Student: What chemical problem does this site on a Pseudomonas GNAT family N-acetyltransferase pose?

Tutor: A binder has to cover greasy side chains on a helix and the neighbouring strands and loops, while accommodating the acids, histidines and backbone groups among them. All the structures and binding effects here are computed, not measured.

Student: The target sequence is: MVRDGESEDLASVVEMAREFWKHTMYDDPFDADHVHFMASLALEHGLLAILEIDGKIEGFVAGVSGPLLGCAAVKSGTEIAWWVNPRARKGMNGIRLMDHIEGQARNQGIKYWNMIVMESCDPEIGATIYQRRGYQKSETSFTRIL

The starting design, a 65-residue minibinder, is: DYWLRLFFQAVIREFKGMSEEELKELIEYLKEVQKDPKASESVKIYAKVVEEIAEVYLRWRRRRS

Computed backbone of the complex, before any changes:
């Protein structure tokens, strides 16, 4: 079952984000307090979806929204993190999470909803899923460590 | 949206350096900007976004302290 996030979910979201952090290119320590705040912000702005299976939180997607850079009157939004525990990566679970947060975004008048595929996280599989679901590849990001 | 992520990171970094009193003053100032008939619509929109993030941060910080 996928549902809106609640304040009681935030501790679990932080721990799932800790697992997500291990799969990024970043080797810096995970800042749990900062992540808790980002999850609180996502919740307060109605962009937090929870995958719950048999009373256990097994995944999440969180986002933020704001004005489009070139047109402040247009609202855009982006996912900032998502995770599904390996034991729950089956069937329609990921798609249901994606559909739910898209619905949350649509209900807030967000015109452009952005999902991120990281190069460290099977990017070709993620890109295929998003494109089949109607997403267009809109940006590519390159990082240099200085 | 990459710029949106940078925007949130920069704004939150500024808030972390502020006292509770400074945050409250900023919030009230941003509310006044939102009501200012001389401010452009884009300025009002950004003022609203920053004000809302600051309010969430202040509530969150109070609860964690």

Taking it as the incumbent, does changing the binder's isoleucine 53 to leucine and arginine 59 to methionine make it bind better?

Tutor: No, it is predicted to bind worse. In the binder's third helix, Ile53 only grazes target His45, while Arg59 forms a salt bridge with target Glu44. Methionine cannot keep that bridge, a possible cause, but the variant has no reliable pose to inspect.

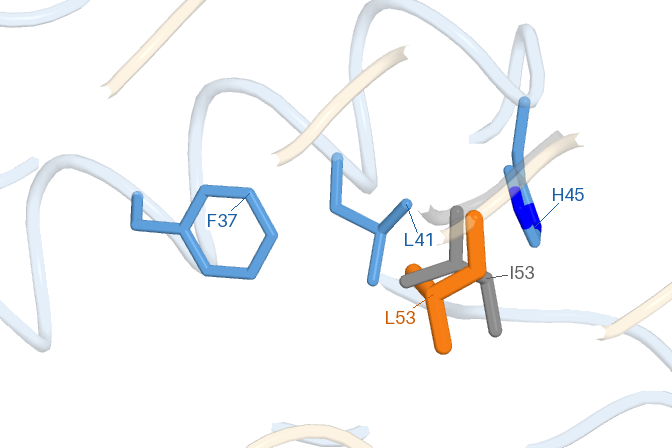
Isoleucine 53 to leucine, with the old side chain gray, the new one orange, and target Phe37, Leu41 and His45 blue. Only one of the repeated predictions is pictured each time, with dashes for its possible hydrogen bonds; the text counts only contacts that most of the models share.

Student: What do arginine 5 to proline and tyrosine 57 to glutamate do to binding?

Tutor: They weaken predicted binding, leaving the pose uncertain. Arg5, in the binder's first helix, pairs with target Glu79 and touches Ile116, while binder Tyr57 rests on target Phe37. Proline may disrupt the helix, and glutamate is a poor partner for an aromatic face.

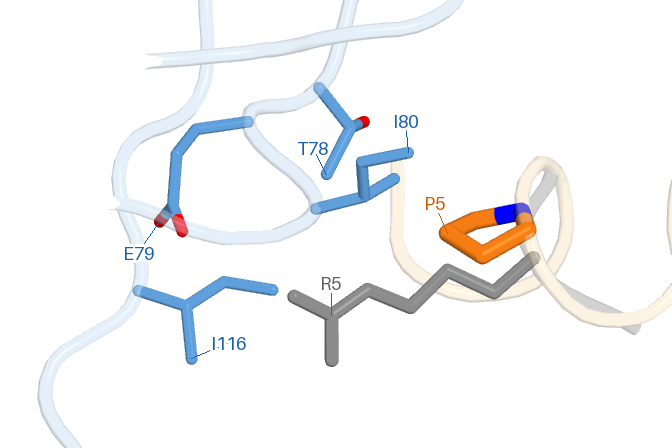
Arginine 5 to proline, near target Glu79 and Ile116.

Student: Do leucine 4 to isoleucine and serine 42 to arginine impair binding?

Tutor: Yes, in the prediction, and no clear pose emerges. Binder Leu4 nestles against the target's strands at Val64, Ser65, Gly66, Gly77 and Thr78, where isoleucine's earlier branch may fit badly. Binder Ser42 just brushes target Ala72, so a bulky arginine could also be responsible.

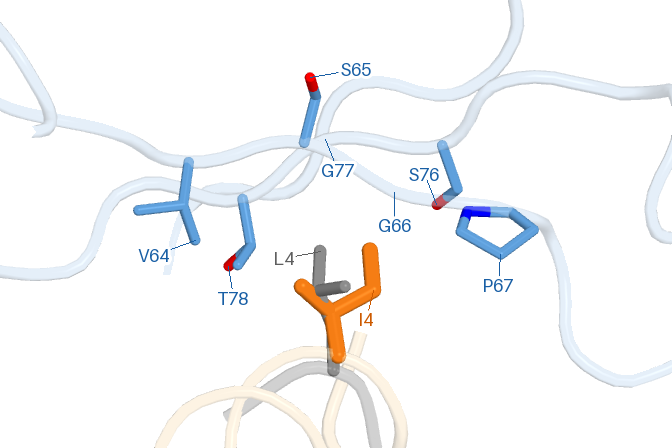
Leucine 4 to isoleucine, near target Val64, Gly66 and Thr78.

Student: Do tryptophan 3 to isoleucine and tyrosine 46 to histidine improve binding?

Tutor: No, computed binding falls, without a trustworthy pose. Binder Trp3 and Tyr46 cover target Leu69 and Pro67, respectively. Both replacements are smaller and may leave that nonpolar stretch less covered.

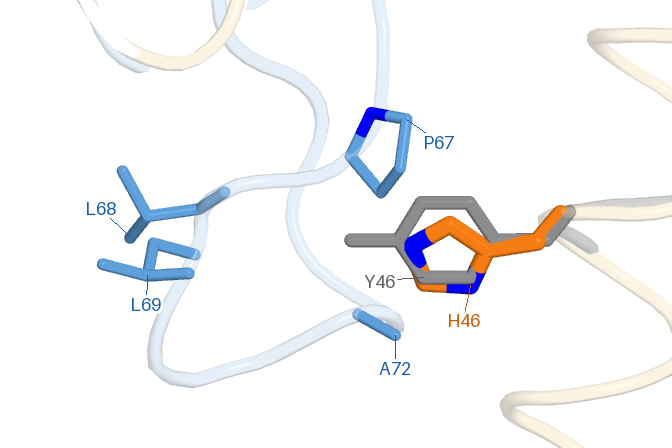
Tyrosine 46 to histidine, near target Pro67 and Leu69.

Student: What happens with leucine 4 to glutamate and arginine 64 to phenylalanine?

Tutor: Binding is expected to weaken, and the binder's placement is unclear. Glutamate would put a charge into Leu4's snug seat. Phenylalanine cannot reproduce binder Arg64's salt bridge to target Asp33 or its hydrogen bond to His36. Either could be costly.

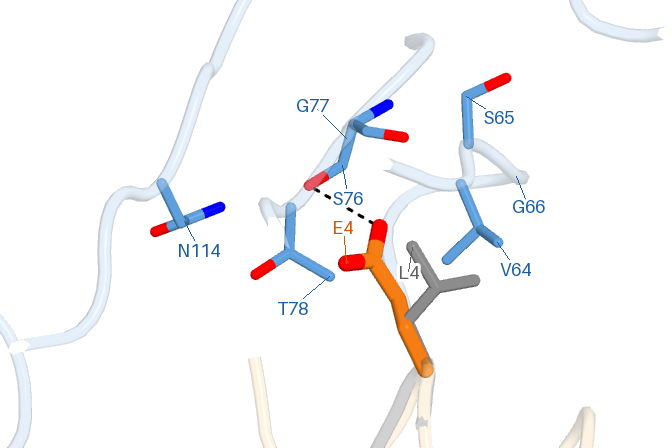
Leucine 4 to glutamate, near target Val64, Gly66 and Thr78.

Student: Do isoleucine 53 to tryptophan and arginine 63 to tyrosine hurt binding?

Tutor: No, predicted binding is left about intact, and the incumbent stays. Binder Trp53 reaches target Leu41 and Val64, while position 63 has no lasting contact with either side chain. Other packing shifts, with gains and losses that may cancel.

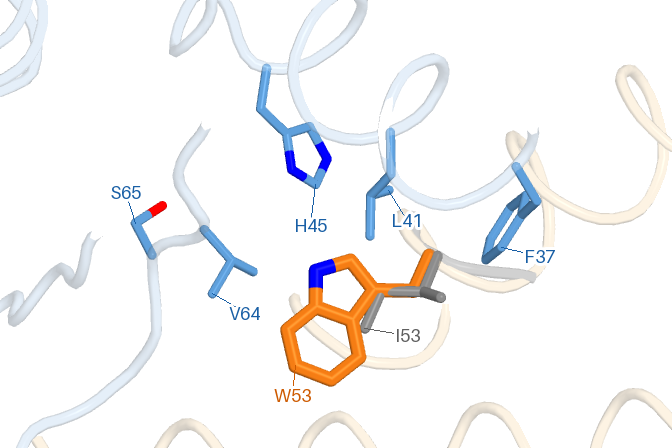
Isoleucine 53 to tryptophan, near target Leu41, His45 and Val64.

Student: Is binding better with aspartate 1 to glycine and tyrosine 46 to histidine?

Tutor: No, it is modelled as worse, with no dependable pose. Glycine lacks the side chain with which binder Asp1 hydrogen-bonds to target Ser76. Histidine at 46 again accompanies a loss, perhaps through poorer cover of target Pro67, though it is never tried alone.

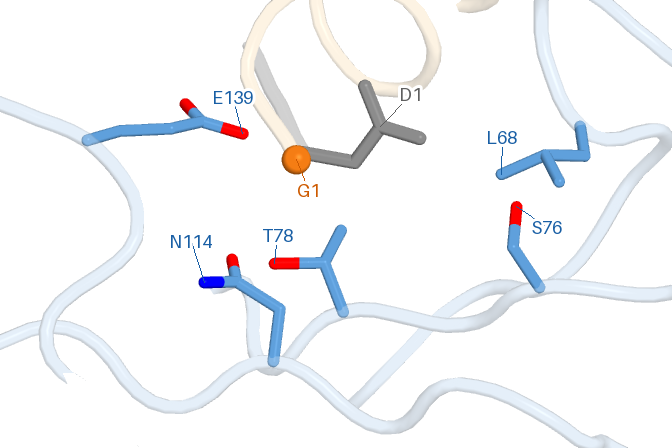
Aspartate 1 to glycine, near target Ser76, Thr78 and Asn114.

Student: What do isoleucine 12 to methionine and arginine 59 to tyrosine do?

Tutor: They lower predicted binding, and the pose is unresolved. Binder Ile12 sits against target Phe37 and Met38, where a floppier methionine may settle less well. Tyrosine also removes the positive charge facing target Glu44.

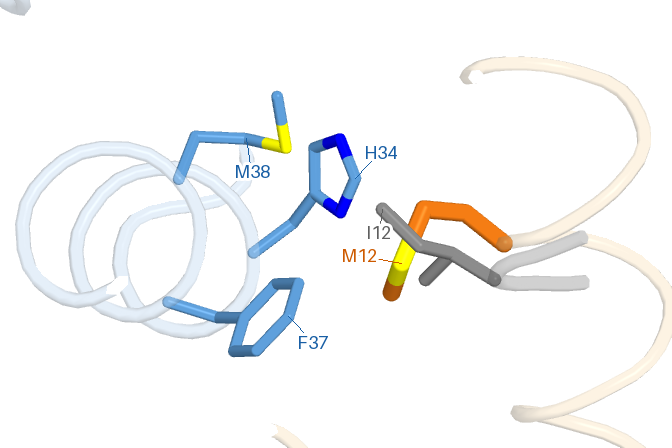
Isoleucine 12 to methionine, near target Phe37 and Met38.

Student: Do tyrosine 57 to tryptophan and tryptophan 60 to valine impair binding?

Tutor: Yes, the prediction is weaker and offers no firm pose. Binder Trp60 lies over target Asp33 and Phe37 and hydrogen-bonds to His36. Valine has neither that reach nor a side-chain donor, and a larger ring at 57 evidently does not rescue the variant.

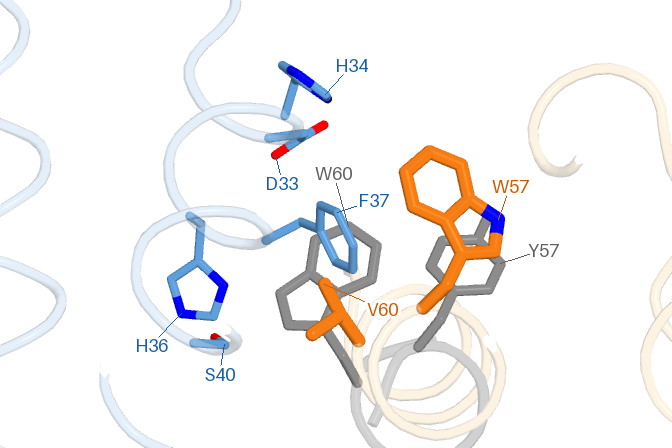
Tryptophan 60 to valine and tyrosine 57 to tryptophan, near target Asp33, His36 and Phe37.

Student: Do phenylalanine 8 to tyrosine and glutamate 55 to serine make it bind better?

Tutor: Yes, predicted binding goes up, and this variant becomes the incumbent. Binder Tyr8 keeps the ring's packing on target Leu41, Val64 and Ser65 and adds a hydrogen bond to the Ser65 backbone. That is the likelier explanation, since position 55 makes no steady contact before or after, but the replacements come together.

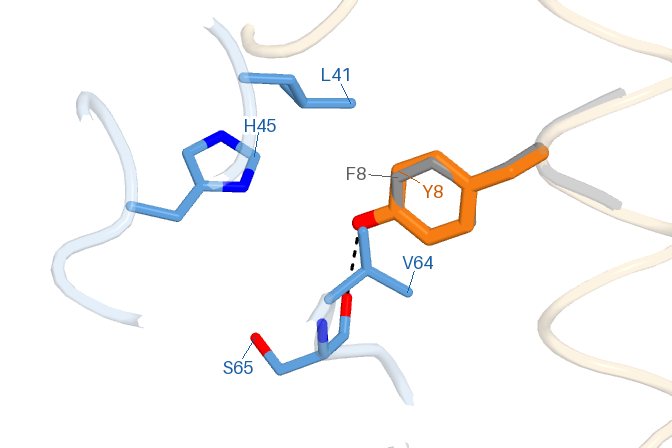
Phenylalanine 8 to tyrosine, near target Leu41, Val64 and Ser65.

Student: How do aspartate 1 to serine and leucine 4 to isoleucine affect binding?

Tutor: They weaken it in the model, leaving no convincing pose. Serine may miss binder Asp1's bond to target Ser76. Isoleucine at 4 features in another loss, suggesting that shape matters against the target's strands as well as greasiness.

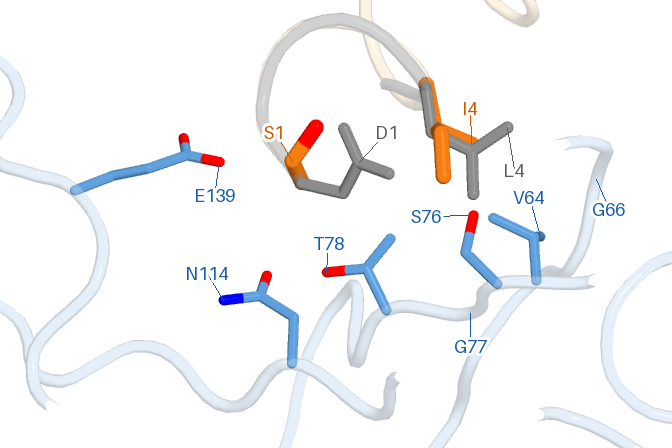
Leucine 4 to isoleucine and aspartate 1 to serine, near target Val64, Ser76 and Thr78.

Student: Do tyrosine 8 to phenylalanine and arginine 64 to glutamine harm binding?

Tutor: Yes, computed binding is impaired. Binder Phe8 still packs but loses the bond to target Ser65's backbone. Binder Gln64 gives up the salt bridge to target Asp33 and scarcely meets His36. Both polar links may contribute.

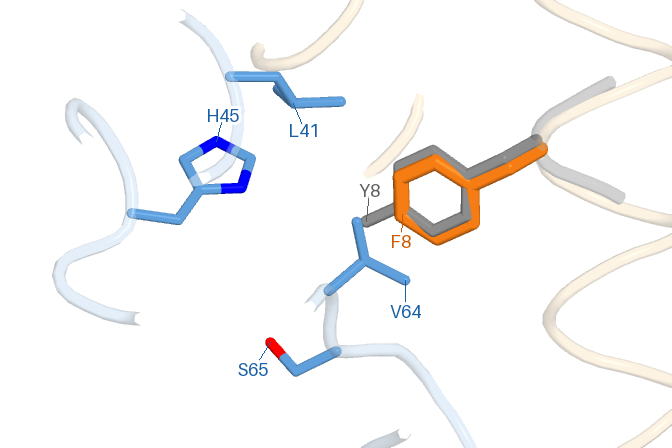
Tyrosine 8 to phenylalanine, near target Leu41, Val64 and Ser65.

Student: Does the binder gain from leucine 4 to serine and lysine 16 to glutamate?

Tutor: No, it is predicted to bind far worse, with no credible pose. Serine would leave much of Leu4's seat empty. Binder Lys16 hydrogen-bonds to target His34, and glutamate there would bring a negative charge toward the region of target Asp33.

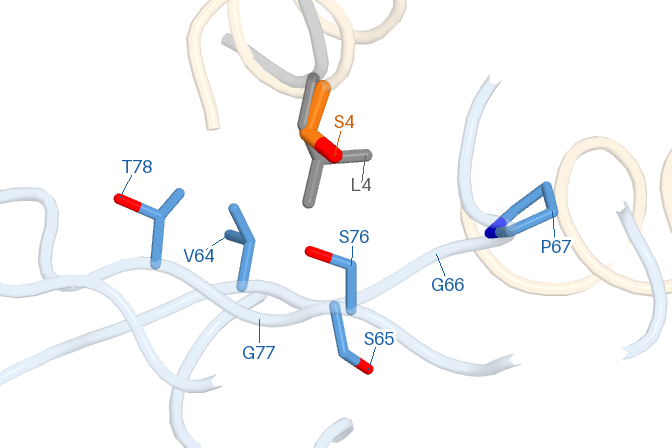
Leucine 4 to serine, near target Val64, Gly66 and Thr78.

Student: What do tyrosine 2 to serine and lysine 16 to tyrosine do to binding?

Tutor: They strengthen predicted binding, giving a new incumbent. Binder Ser2 bonds to target Glu139 through its side chain, where Tyr2 uses its backbone. Binder Tyr16 retains the hydrogen bond to target His34 and also lays a ring against it. Binder Arg5 picks up target Ile80 too, so the credit cannot be divided.

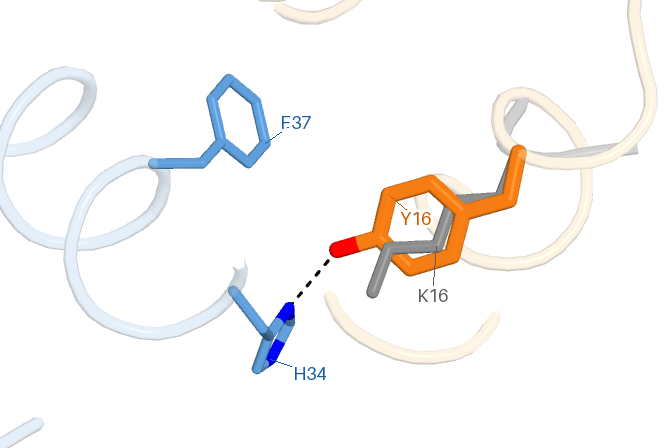
Lysine 16 to tyrosine, near target His34 and Phe37.

Student: Do aspartate 1 to threonine and tyrosine 46 to tryptophan impair binding?

Tutor: No, modelled binding holds steady, and the incumbent remains. Binder Thr1 loses a backbone bond to target Asn114 but removes a like charge near Glu139. Binder Trp46 still covers target Pro67. New contacts with target His45 and Pro67 elsewhere bring no net gain.

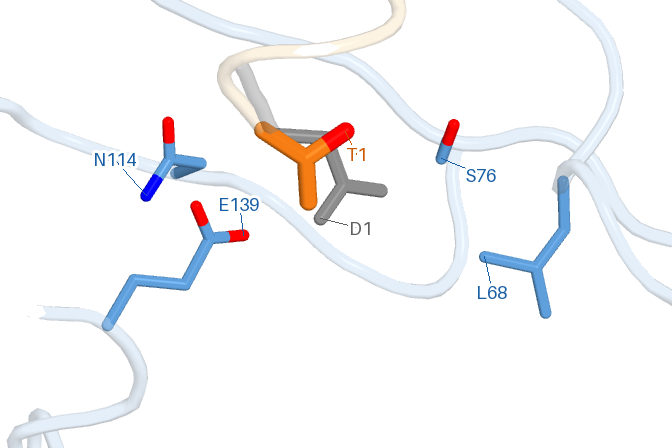
Aspartate 1 to threonine, near target Asn114 and Glu139.

Student: Do isoleucine 45 to methionine and tyrosine 57 to leucine improve binding?

Tutor: No, predicted binding stays about the same, so neither is kept. Binder Met45 trades target Pro67 for Ala73 while holding Ala72. Binder Leu57 still meets target Phe37, suggesting that this contact does not require an aromatic ring.

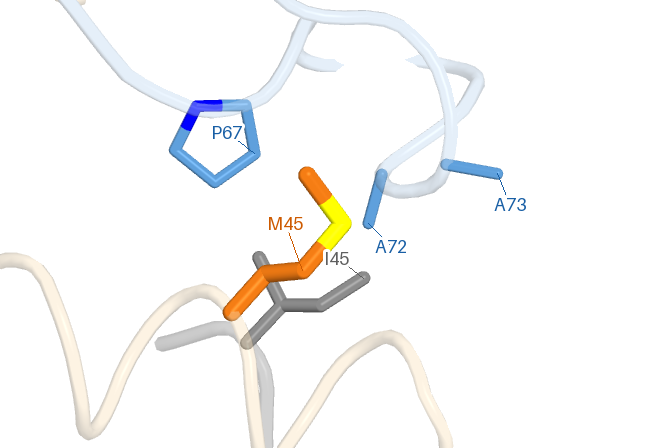
Isoleucine 45 to methionine, near target Pro67, Ala72 and Ala73.

Student: What is the effect of tryptophan 3 to phenylalanine and glycine 17 to lysine?

Tutor: Predicted binding becomes far stronger, and this is the new incumbent. Binder Phe3 keeps target Leu69 but lets go of Pro67, and position 17 has no persistent contact either way, so local contacts do not explain the gain. Elsewhere, binder Tyr8 and Glu52 gain hydrogen bonds to target His45 and binder Tyr16 reaches target Phe37, while binder Arg5 leaves target Ile80. The smaller ring may let the binder reseat, or lysine may steady the first helix better than glycine.

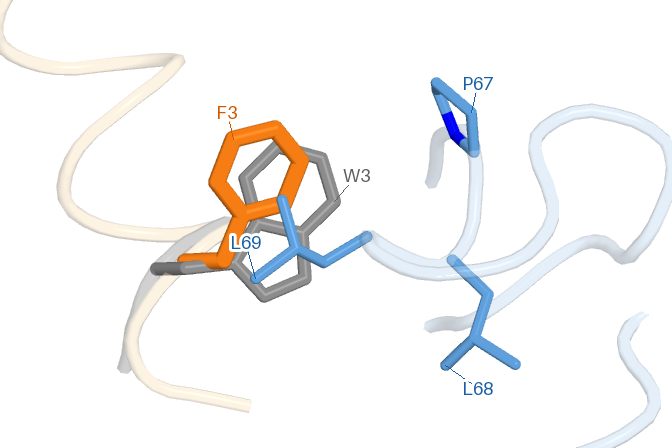
Tryptophan 3 to phenylalanine, near target Pro67 and Leu69.

Student: Do isoleucine 12 to methionine and tyrosine 57 to aspartate hurt binding?

Tutor: Yes, the expected loss is large. Binder Met12 keeps target Phe37 and Met38 and adds His34, but binder Asp57 presses a charge against target Phe37, probably at a cost in lost hydration. Packing also slips at binder Tyr8, Tyr16 and Glu52. Methionine may share the blame, since it appears in an earlier loss.

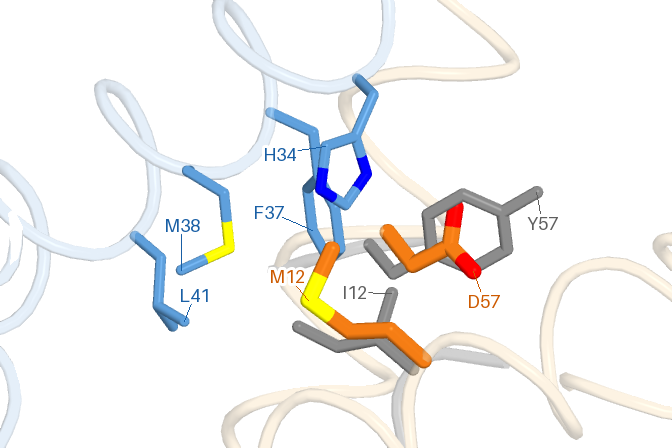
Isoleucine 12 to methionine and tyrosine 57 to aspartate, near target His34, Phe37 and Met38.

Student: Do serine 2 to aspartate and arginine 64 to histidine make it bind better?

Tutor: No, it binds worse in the prediction. Binder Asp2 bonds to target Ser141 but swaps the bonds to Glu139 for likely repulsion. Binder His64 touches target His36 yet loses the Asp33 salt bridge. The hydrogen bonds to target His45 also disappear.

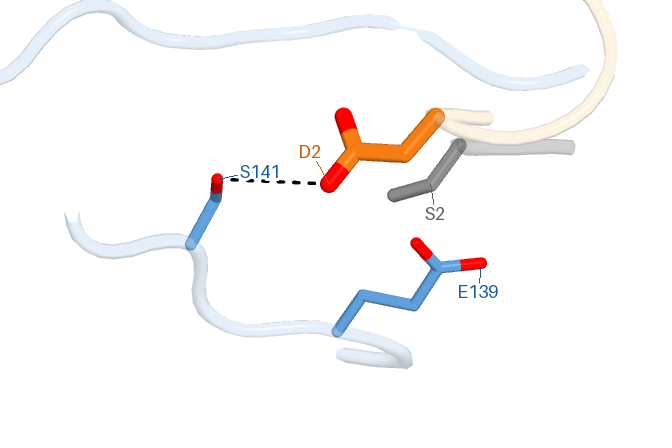
Serine 2 to aspartate, near target Glu139 and Ser141.

Student: Which design comes out best overall?

Tutor: The incumbent, which has a confidently modelled interface and is predicted to bind far better than the start. It carries Ser2, Phe3, Tyr8, Tyr16, Lys17 and Ser55: DSFLRLFYQAVIREFYKMSEEELKELIEYLKEVQKDPKASESVKIYAKVVEEIASVYLRWRRRRS

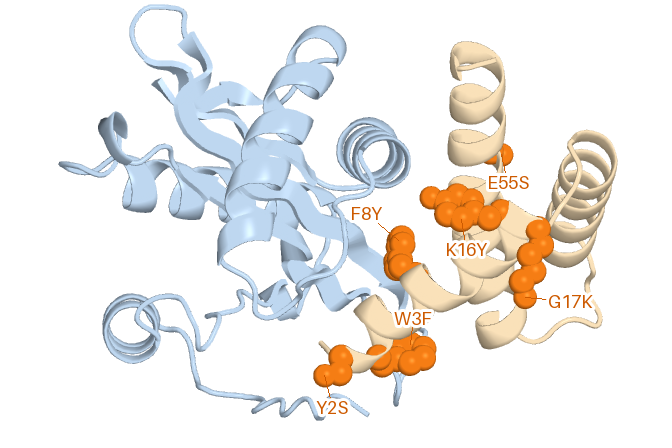
The whole final complex, with the target pale blue, the binder pale orange, and side chains that differ from the start as orange spheres.

Student: So what does this target want from a binder?

Tutor: Replacements come in pairs, so each preference is an inference. On the binder's first helix, the predictions favor leucine at 4 against the target's strands, phenylalanine at 3 on target Leu69, and isoleucine at 12 on target Phe37 and Met38. They favor tyrosines that both pack and hydrogen-bond, at 8 for target Ser65 and His45 and at 16 for target His34. A small hydrogen-bond donor at 2 suits target Glu139, and lysine at 17 may help indirectly.

On the third helix, they favor nonpolar cover at 45 and a large ring at 46 around target Pro67 and Ala72, tyrosine or leucine at 57 and tryptophan at 60 on target Phe37, and arginines at 59 and 64 facing target Glu44 and Asp33. They argue against reshaping Leu4, putting proline at 5 or histidine at 46, giving up those salt bridges, or placing acids at binder positions 2, 4, 16 or 57.